# Nanobody substitutions against an acylphosphatase

The target is an acylphosphatase from Lactobacillales, a small enzyme that hydrolyses acyl phosphates. The site spans one face of a helix and the neighbouring strands and loops. Every structure and outcome here is a computed prediction, untested by experiment.

Target: MRKVKMNVQGRVQGVGFRYTTKMVADRLGIYGTVKNEEDGSVTIEAAGEDEQVESFIKEIKDSPSPAGRVTYLDLQDNPWMDNRTSFDVIY

Starting nanobody: QVQLQESGGGLVQPGGSLRLSCAASGSFDFIFVMGWYRQAPGKQREQVATIGSGGRSDYADSVKGRFTISRDNAKNTVYLQMNSLKPEDTAVYYCNARYYDRGGGEYESWGQGTQVTVSS

Predicted starting complex, target first:
């Protein structure tokens, strides 16, 4: 079980980014959260099997939304992430 | 739309076991959560157990250690192994699935329910 936190910058708010991120997470069996930040970035907490988390990170880097564009992604381990059984958009 | 077909309910003595099955069919992109809920007479429907596409399970406190949910993703089927059954487990058990259709909409389907009765 791999747990990560990502801060994603670019054209990532107002373009369906959070909702398409949730669909990708649900497809890959990733649980966690996605949240818009006041500075225009998006924070993602994600947990799953190593291969699925790697696939998820790649999907995020390429923007799951056709209208979005990721220009920078900060990736960190997140071992204290709460256990979840779903992936949710939070506010 | 997803249709759910339940089986495995019945009458059993306290301490006995039952295994419920629920198969999903129909038109969908993918099903990301399946689970079991129950409703006893005069009570609100409550979650019993759910399992996500990643295999993580969640259980009501009242059934932890006695019930086990499992999922066969290739068959779009969920199972509930119910051990050490008690009279308070008597209820109609409903299968539930949450899914995306091919247009990206998120939907929820329910089965017709199967009766579980635990009685001496």
């Amino acid at each position: 079980m791999r747990k990560v936190k990502m801060n994603v910058q670019g054209r990532v708010q107002g373009v369906g980014f959070r909702y398409t991120t949730k669909m990708v997470a649900d497809r890959l069996g990733i649980y966690g959260t996605v949240k818009n930040e006041e500075d225009g970035s998006v924070t993602i907490e994600a947990a799953g099997e190593d291969e699925q988390v790697e696939s998820f990170i790649k999907e995020i880097k390429d923007s799951p939304s056709p209208a979005g564009r990721v220009t920078y992604l900060d990736l960190q381990d997140n071992p204290w992430m709460d256990n979840r059984t779903s992936f949710d958009v939070i506010y | 739309q997803v249709q759910l077909q339940e089986s495995g309910g019945g009458l059993v003595q306290p301490g006995g076991s039952l295994r419920l099955s629920c198969a999903a069919s129909g038109s969908f992109d993918f099903i990301f959560v399946m689970g079991w809920y129950r409703q006893a007479p005069g009570k609100q429907r409550e979650q019993v157990a759910t399992i996500g596409s990643g295999g993580r399970s969640d259980y009501a406190d009242s059934v932890k250690g006695r019930f086990t949910i499992s999922r066969d993703n290739a068959k779009n089927t969920v199972y509930l192994q119910m051990n050490s059954l008690k009279p308070e487990d008597t209820a109609v058990y409903y299968c539930n699935a949450r899914y995306y259709d091919r247009g990206g909409g998120e939907y929820e389907s329910w089965g017709q329910g199967t009766q579980v009765t635990v009685s001496s």

Numbering runs sequentially along each chain, without an antibody scheme. At the start, the binder's CDR1 (D29, F30, F32) and CDR3 (Y100) meet the target helix at M23, D26 and R27. Its CDR2 reaches target Y31 and the loop from N83 to T85. All substitutions are in the binder, each made on the best design so far.

1. F30→Y + R56→N + S57→N would impair recognition of the target: true? True, predicted recognition falls sharply. Binder F30 originally packs against target D26 and R27, while R56 rests on Y31 and N83 and hydrogen-bonds to the R84 backbone. S57 only grazes target T85. The variant cannot be placed reliably, so its new contacts are unknown.

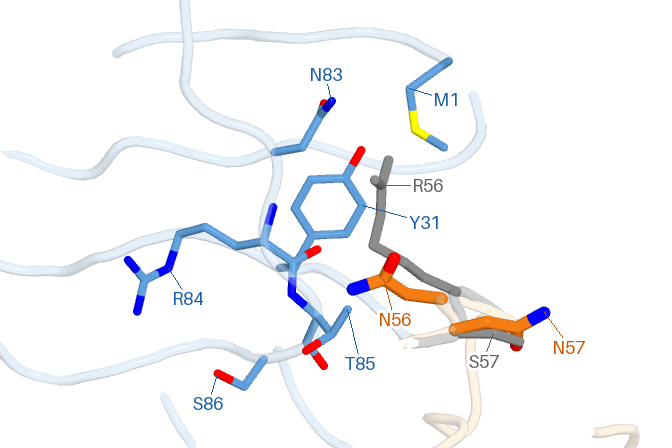
R56→N and S57→N overlaid on the earlier pose near target Y31 and N83 to S86, with old side chains gray, new ones orange and target residues blue. Here and below, any dashes link polar atoms that lie close in one sampled model; the discussion ignores those that don't recur across predictions.

2. Following F32→Y + V33→N + R56→N, how does binding compare with the starting design? It is predicted to be much worse, with no dependable pose. Tyrosine adds a hydroxyl to the ring lying against target D26, and asparagine shortens the side chain reaching Y31. Binder V33 has no steady contact to lose. Any of the three could be responsible.

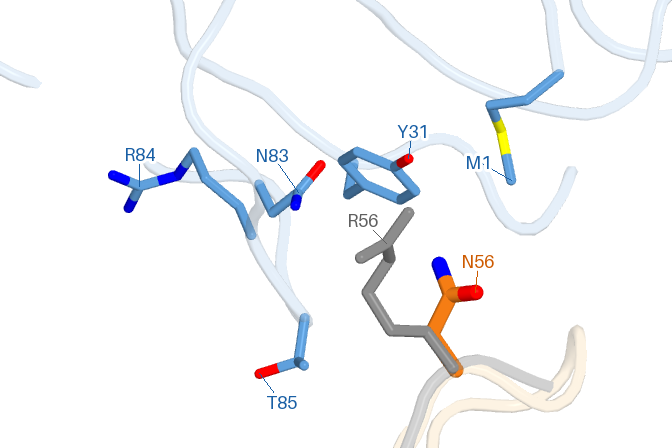
R56→N overlaid on the earlier pose near target M1, Y31 and N83 to T85.

3. Could you say whether D29→T + V33→P + G105→R is favourable? No, it is predicted to be strongly unfavourable, and the binder's position becomes uncertain. Threonine lacks the charge for D29's salt bridge to target R27. Neither V33 nor G105 steadily touches the target, though replacing them might alter the shape of their loops.

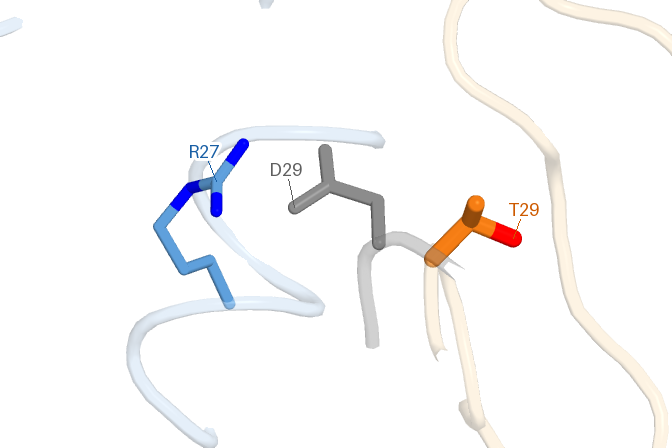
D29→T overlaid on the earlier pose beside target R27.

4. Is it true that F30→P + R56→K + S57→E would impair recognition? Yes, severely, according to the prediction, which settles on no clear pose. Proline removes the ring covering target D26 and R27. Lysine keeps the charge of binder R56 but has fewer hydrogen-bond donors, and glutamate adds an acid near target T85. Their effects cannot be separated.

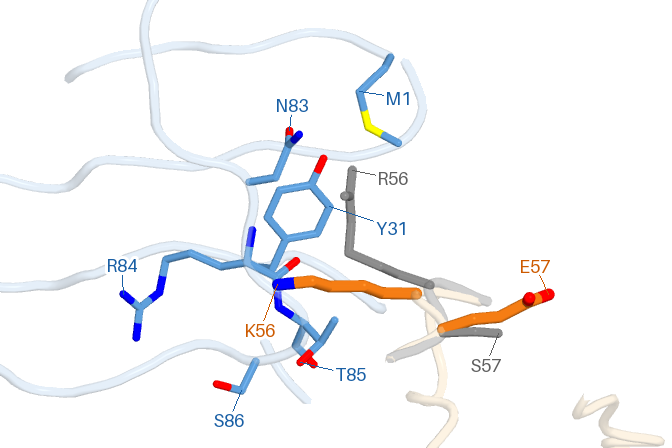
R56→K and S57→E overlaid on the earlier pose near target Y31 and N83 to S86.

5. How does the binder compare after V33→N alone? Its predicted binding is far worse, with no trustworthy placement. Valine makes no steady target contact, so the contacts do not explain the loss. In this setting, it may help support the binder's own loops.

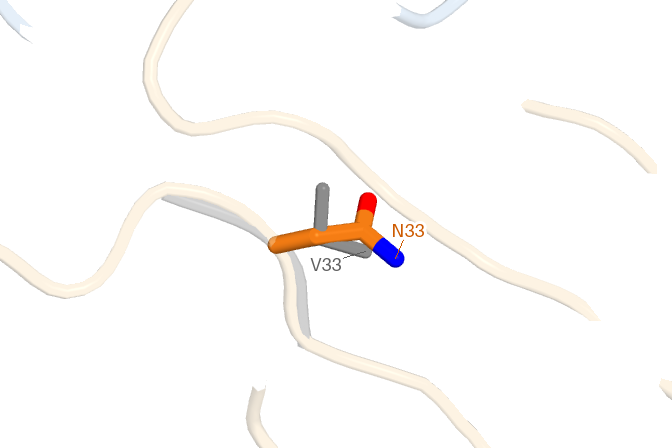
V33→N overlaid on the earlier pose, with no target residue close enough to draw.

6. Would D29→S + F32→H + R56→H be a favourable change? No, it is expected to harm binding greatly. The salt bridge to target R27 loses its acid, the ring against D26 becomes more polar, and the side chain on Y31 shortens. Three contact points change together, and no reliable pose emerges.

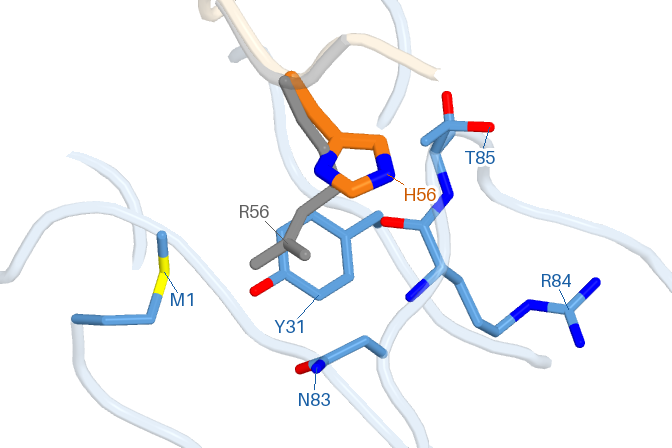
R56→H overlaid on the earlier pose near target M1, Y31 and N83 to T85.

7. F32→R + G54→T + G104→F would impair recognition: true? True, the predicted loss is large and the pose unresolved. Arginine might pair with target D26, but it removes the ring packed there. Binder G54 and G104 lightly brush target G29 and M23, respectively, and replacing them adds bulk while restricting the backbone.

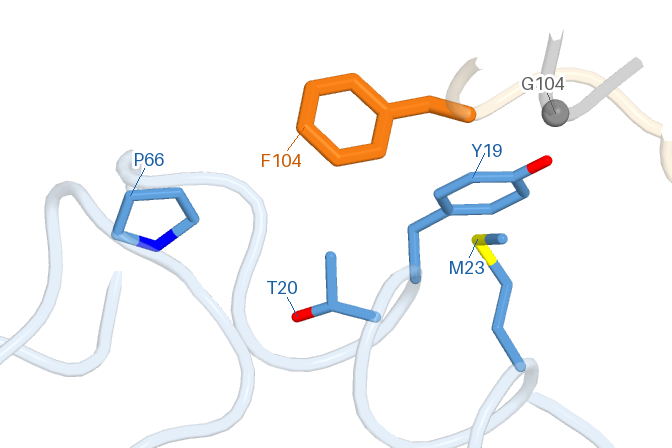
G104→F near target Y19, T20, M23 and P66.

8. Following S57→T, how does binding compare? It is predicted to be better. Serine grazes target T85, whereas threonine makes no steady contact, so direct contacts do not account for the gain. Its branched side chain may steady CDR2. This becomes the best design so far, and T57 is carried forward.

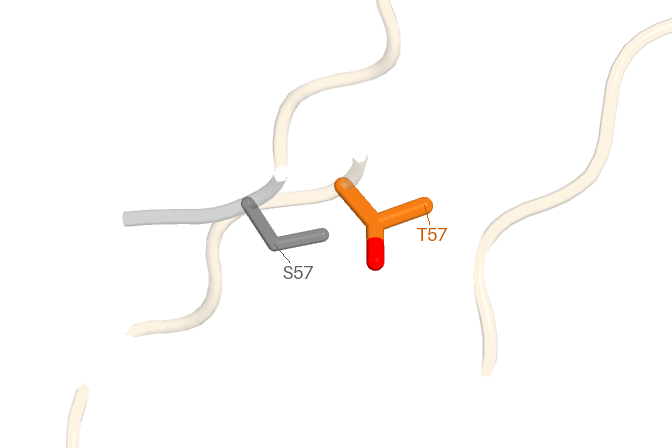
S57→T, with no target residue close enough to draw.

9. Is V33→N + G104→L + E106→P favourable? No, predicted binding is worse, and the binder adopts a different pose. Binder position 33 still has no steady contact, and L104 loses glycine's light touch on target M23. P106 grazes target K22 as glutamate does, but without a complementary charge. Design 5 makes N33 a suspect, without proving it responsible.

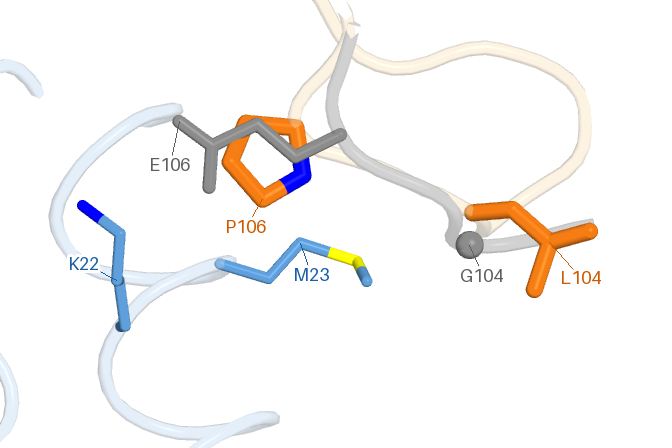
E106→P and G104→L near target K22 and M23.

10. Would F32→I + R56→L + E106→I impair recognition? Yes, heavily, with no convincing pose predicted. In the best design so far, binder R56 packs on target M1 and Y31 and hydrogen-bonds to the R84 backbone, which a leucine side chain cannot do. The isoleucines remove the ring on target D26 and the acid near K22.

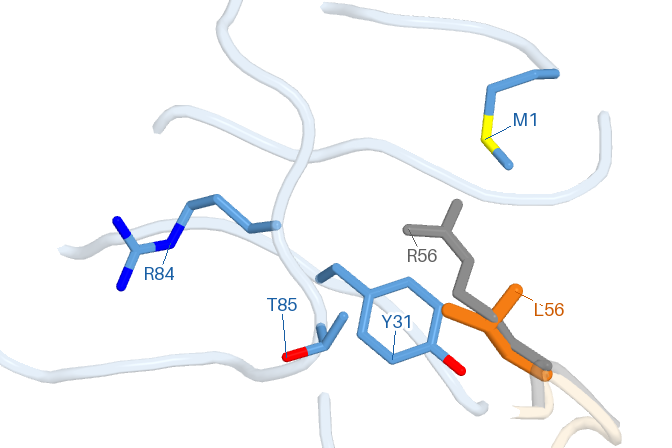
R56→L overlaid on the earlier pose near target M1, Y31, R84 and T85.

11. Following R56→N + G104→L + E106→P, how does the binder compare? It is predicted to bind better, and all three substitutions are kept. Binder N56 retains the packing on target M1 and Y31 and the bond to the R84 backbone. It adds a hydrogen bond to N83 and a backbone hydrogen bond with Y31. L104 has no steady contact, and P106 still grazes K22.

Elsewhere, binder G54 and G55 gain backbone hydrogen bonds with target Y31, and T50 bonds to T85. The D29 salt bridge to target R27 and the S53 bond to the D26 backbone are lost. The shorter asparagine may let CDR2 sit closer, but it is not tested alone, and it also appears in the much poorer designs 1 and 2.

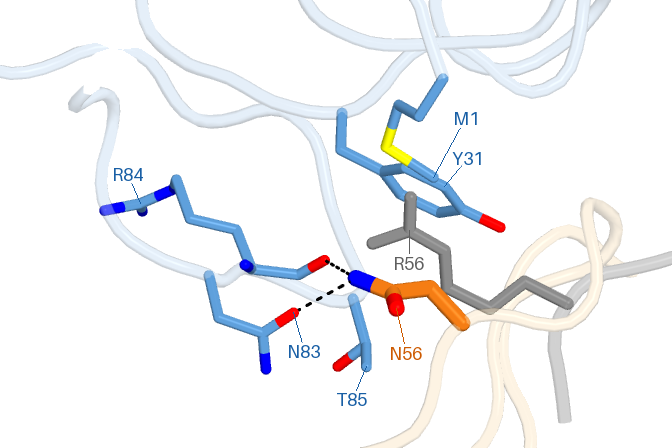
R56→N among target M1, Y31 and N83 to T85.

12. Could you say whether F32→Y + V33→N + G105→R helps? It does not: predicted binding drops steeply and the placement is unreliable. Binder F32 packs on target D26, V33 now brushes T85, and G105 has no steady contact. All three replacements are more polar, but the cause is not isolated.

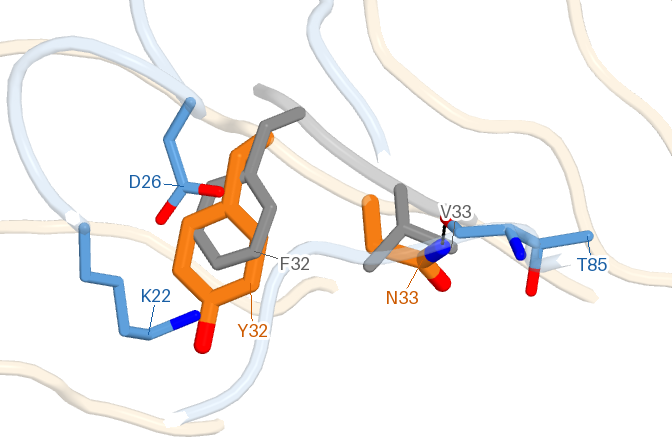
F32→Y and V33→N near target K22, D26 and T85.

13. T50→S + G54→M + Y100→D would impair recognition: true? True, the prediction is far poorer and gives no firm pose. Binder Y100 packs on target M23 and D26 and hydrogen-bonds to D26. Aspartate removes that ring and may repel D26. The other substitutions alter binder T50, bonded to target T85, and G54, whose backbone bond with Y31 may rely on glycine's flexibility.

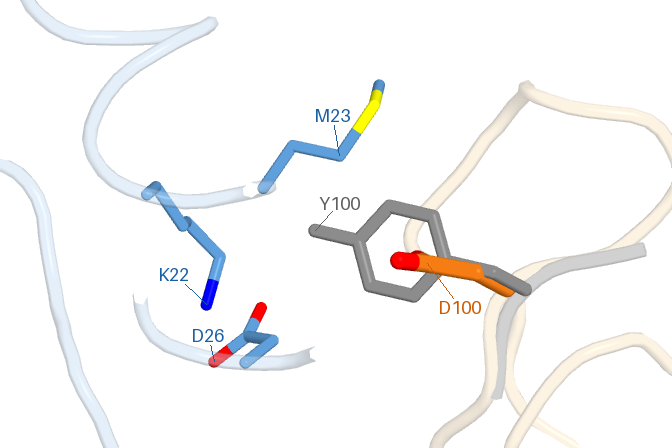
Y100→D overlaid on the earlier pose near target K22, M23 and D26.

14. How does V33→N alone compare with the best design so far, design 11? Predicted binding is much worse. Valine now lies at the edge of target T85, where an amide could in principle hydrogen-bond, yet the variant finds no dependable pose. Losing so light a contact hardly explains the drop.

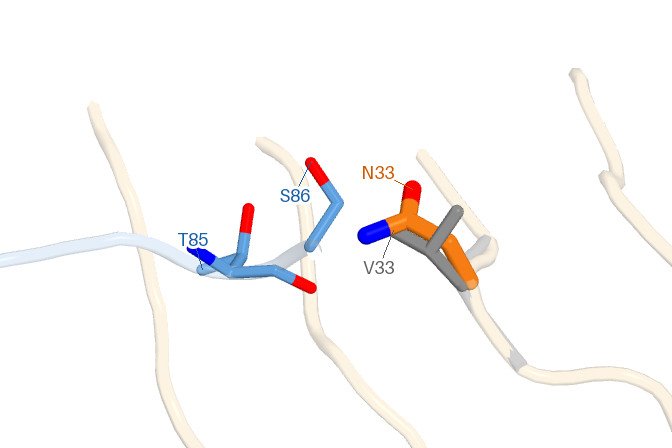
V33→N overlaid on the earlier pose near target T85 and S86.

15. Is V33→N + G105→R + E108→R favourable? Yes, predicted binding improves, and all three are carried forward. Where valine only brushes target T85, binder N33 hydrogen-bonds to both its backbone and its side chain. Binder R98 gains a hydrogen bond to target S86 and a salt bridge to D88, and D29 regains its bridge to R27.

Positions 105 and 108 make no steady target contact before or after. Since V33→N alone does badly, one or both arginines appear to enable the gain, perhaps by changing the shape or charge of CDR3.

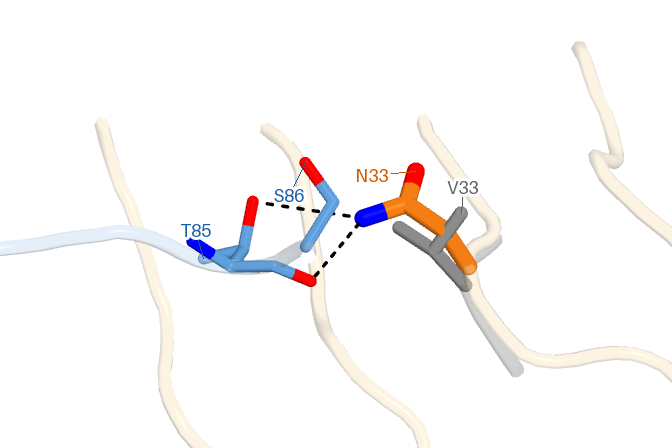
V33→N beside target T85 and S86.

16. Would F30→M + N33→K + T50→V impair recognition? Yes, the predicted loss is large, and the binder moves to another pose. Binder K33 and V50 make no steady contact, so the hydrogen bonds to target T85 from both positions disappear. Binder M30 packs on target R11, G14 and V15, away from D26 and R27. Losing the T85 bonds may contribute to the shift.

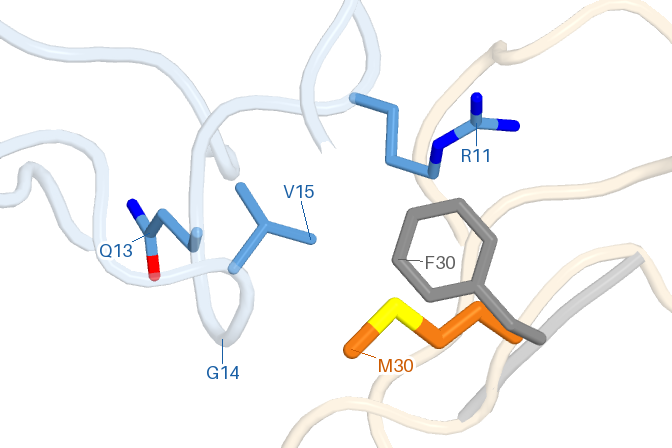
F30→M near target R11 and Q13 to V15, with the old binder overlaid on the new pose.

The best overall is design 15, carrying V33→N + R56→N + S57→T + G104→L + G105→R + E106→P + E108→R. It is predicted to bind far better than the starting nanobody, with moderate confidence in its interface.

Final nanobody: QVQLQESGGGLVQPGGSLRLSCAASGSFDFIFNMGWYRQAPGKQREQVATIGSGGNTDYADSVKGRFTISRDNAKNTVYLQMNSLKPEDTAVYYCNARYYDRGLRPYRSWGQGTQVTVSS

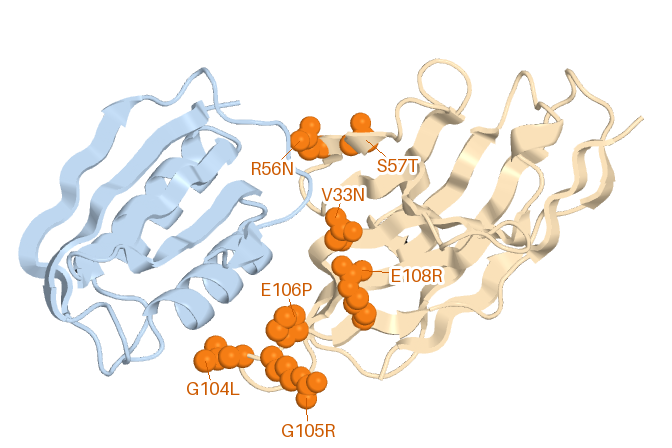
The final complex, with the target pale blue, the binder pale orange and side chains that differ from the start as orange spheres.

Against the target helix, the predictions favor aromatic side chains at binder positions 30, 32 and 100, covering M23, D26 and R27, and an acid at 29 to pair with R27. In the final design, binder L104 also packs on target T20 and M23.

Along target Y31 and N83 to T85, they favor compact hydrogen-bonding residues: binder N33, T50 and N56, with backbone bonds from G54, G55 and T57. Binder R98 supplies a positive partner for target D88, though it also sits near the like-charged K22.

The predictions argue against removing the aromatic rings, replacing glycine at 54 or stripping the bonds to target T85, although these changes are only tested in combinations. They also disfavor N33 on its own, since it appears in an improved design only alongside R105 and R108.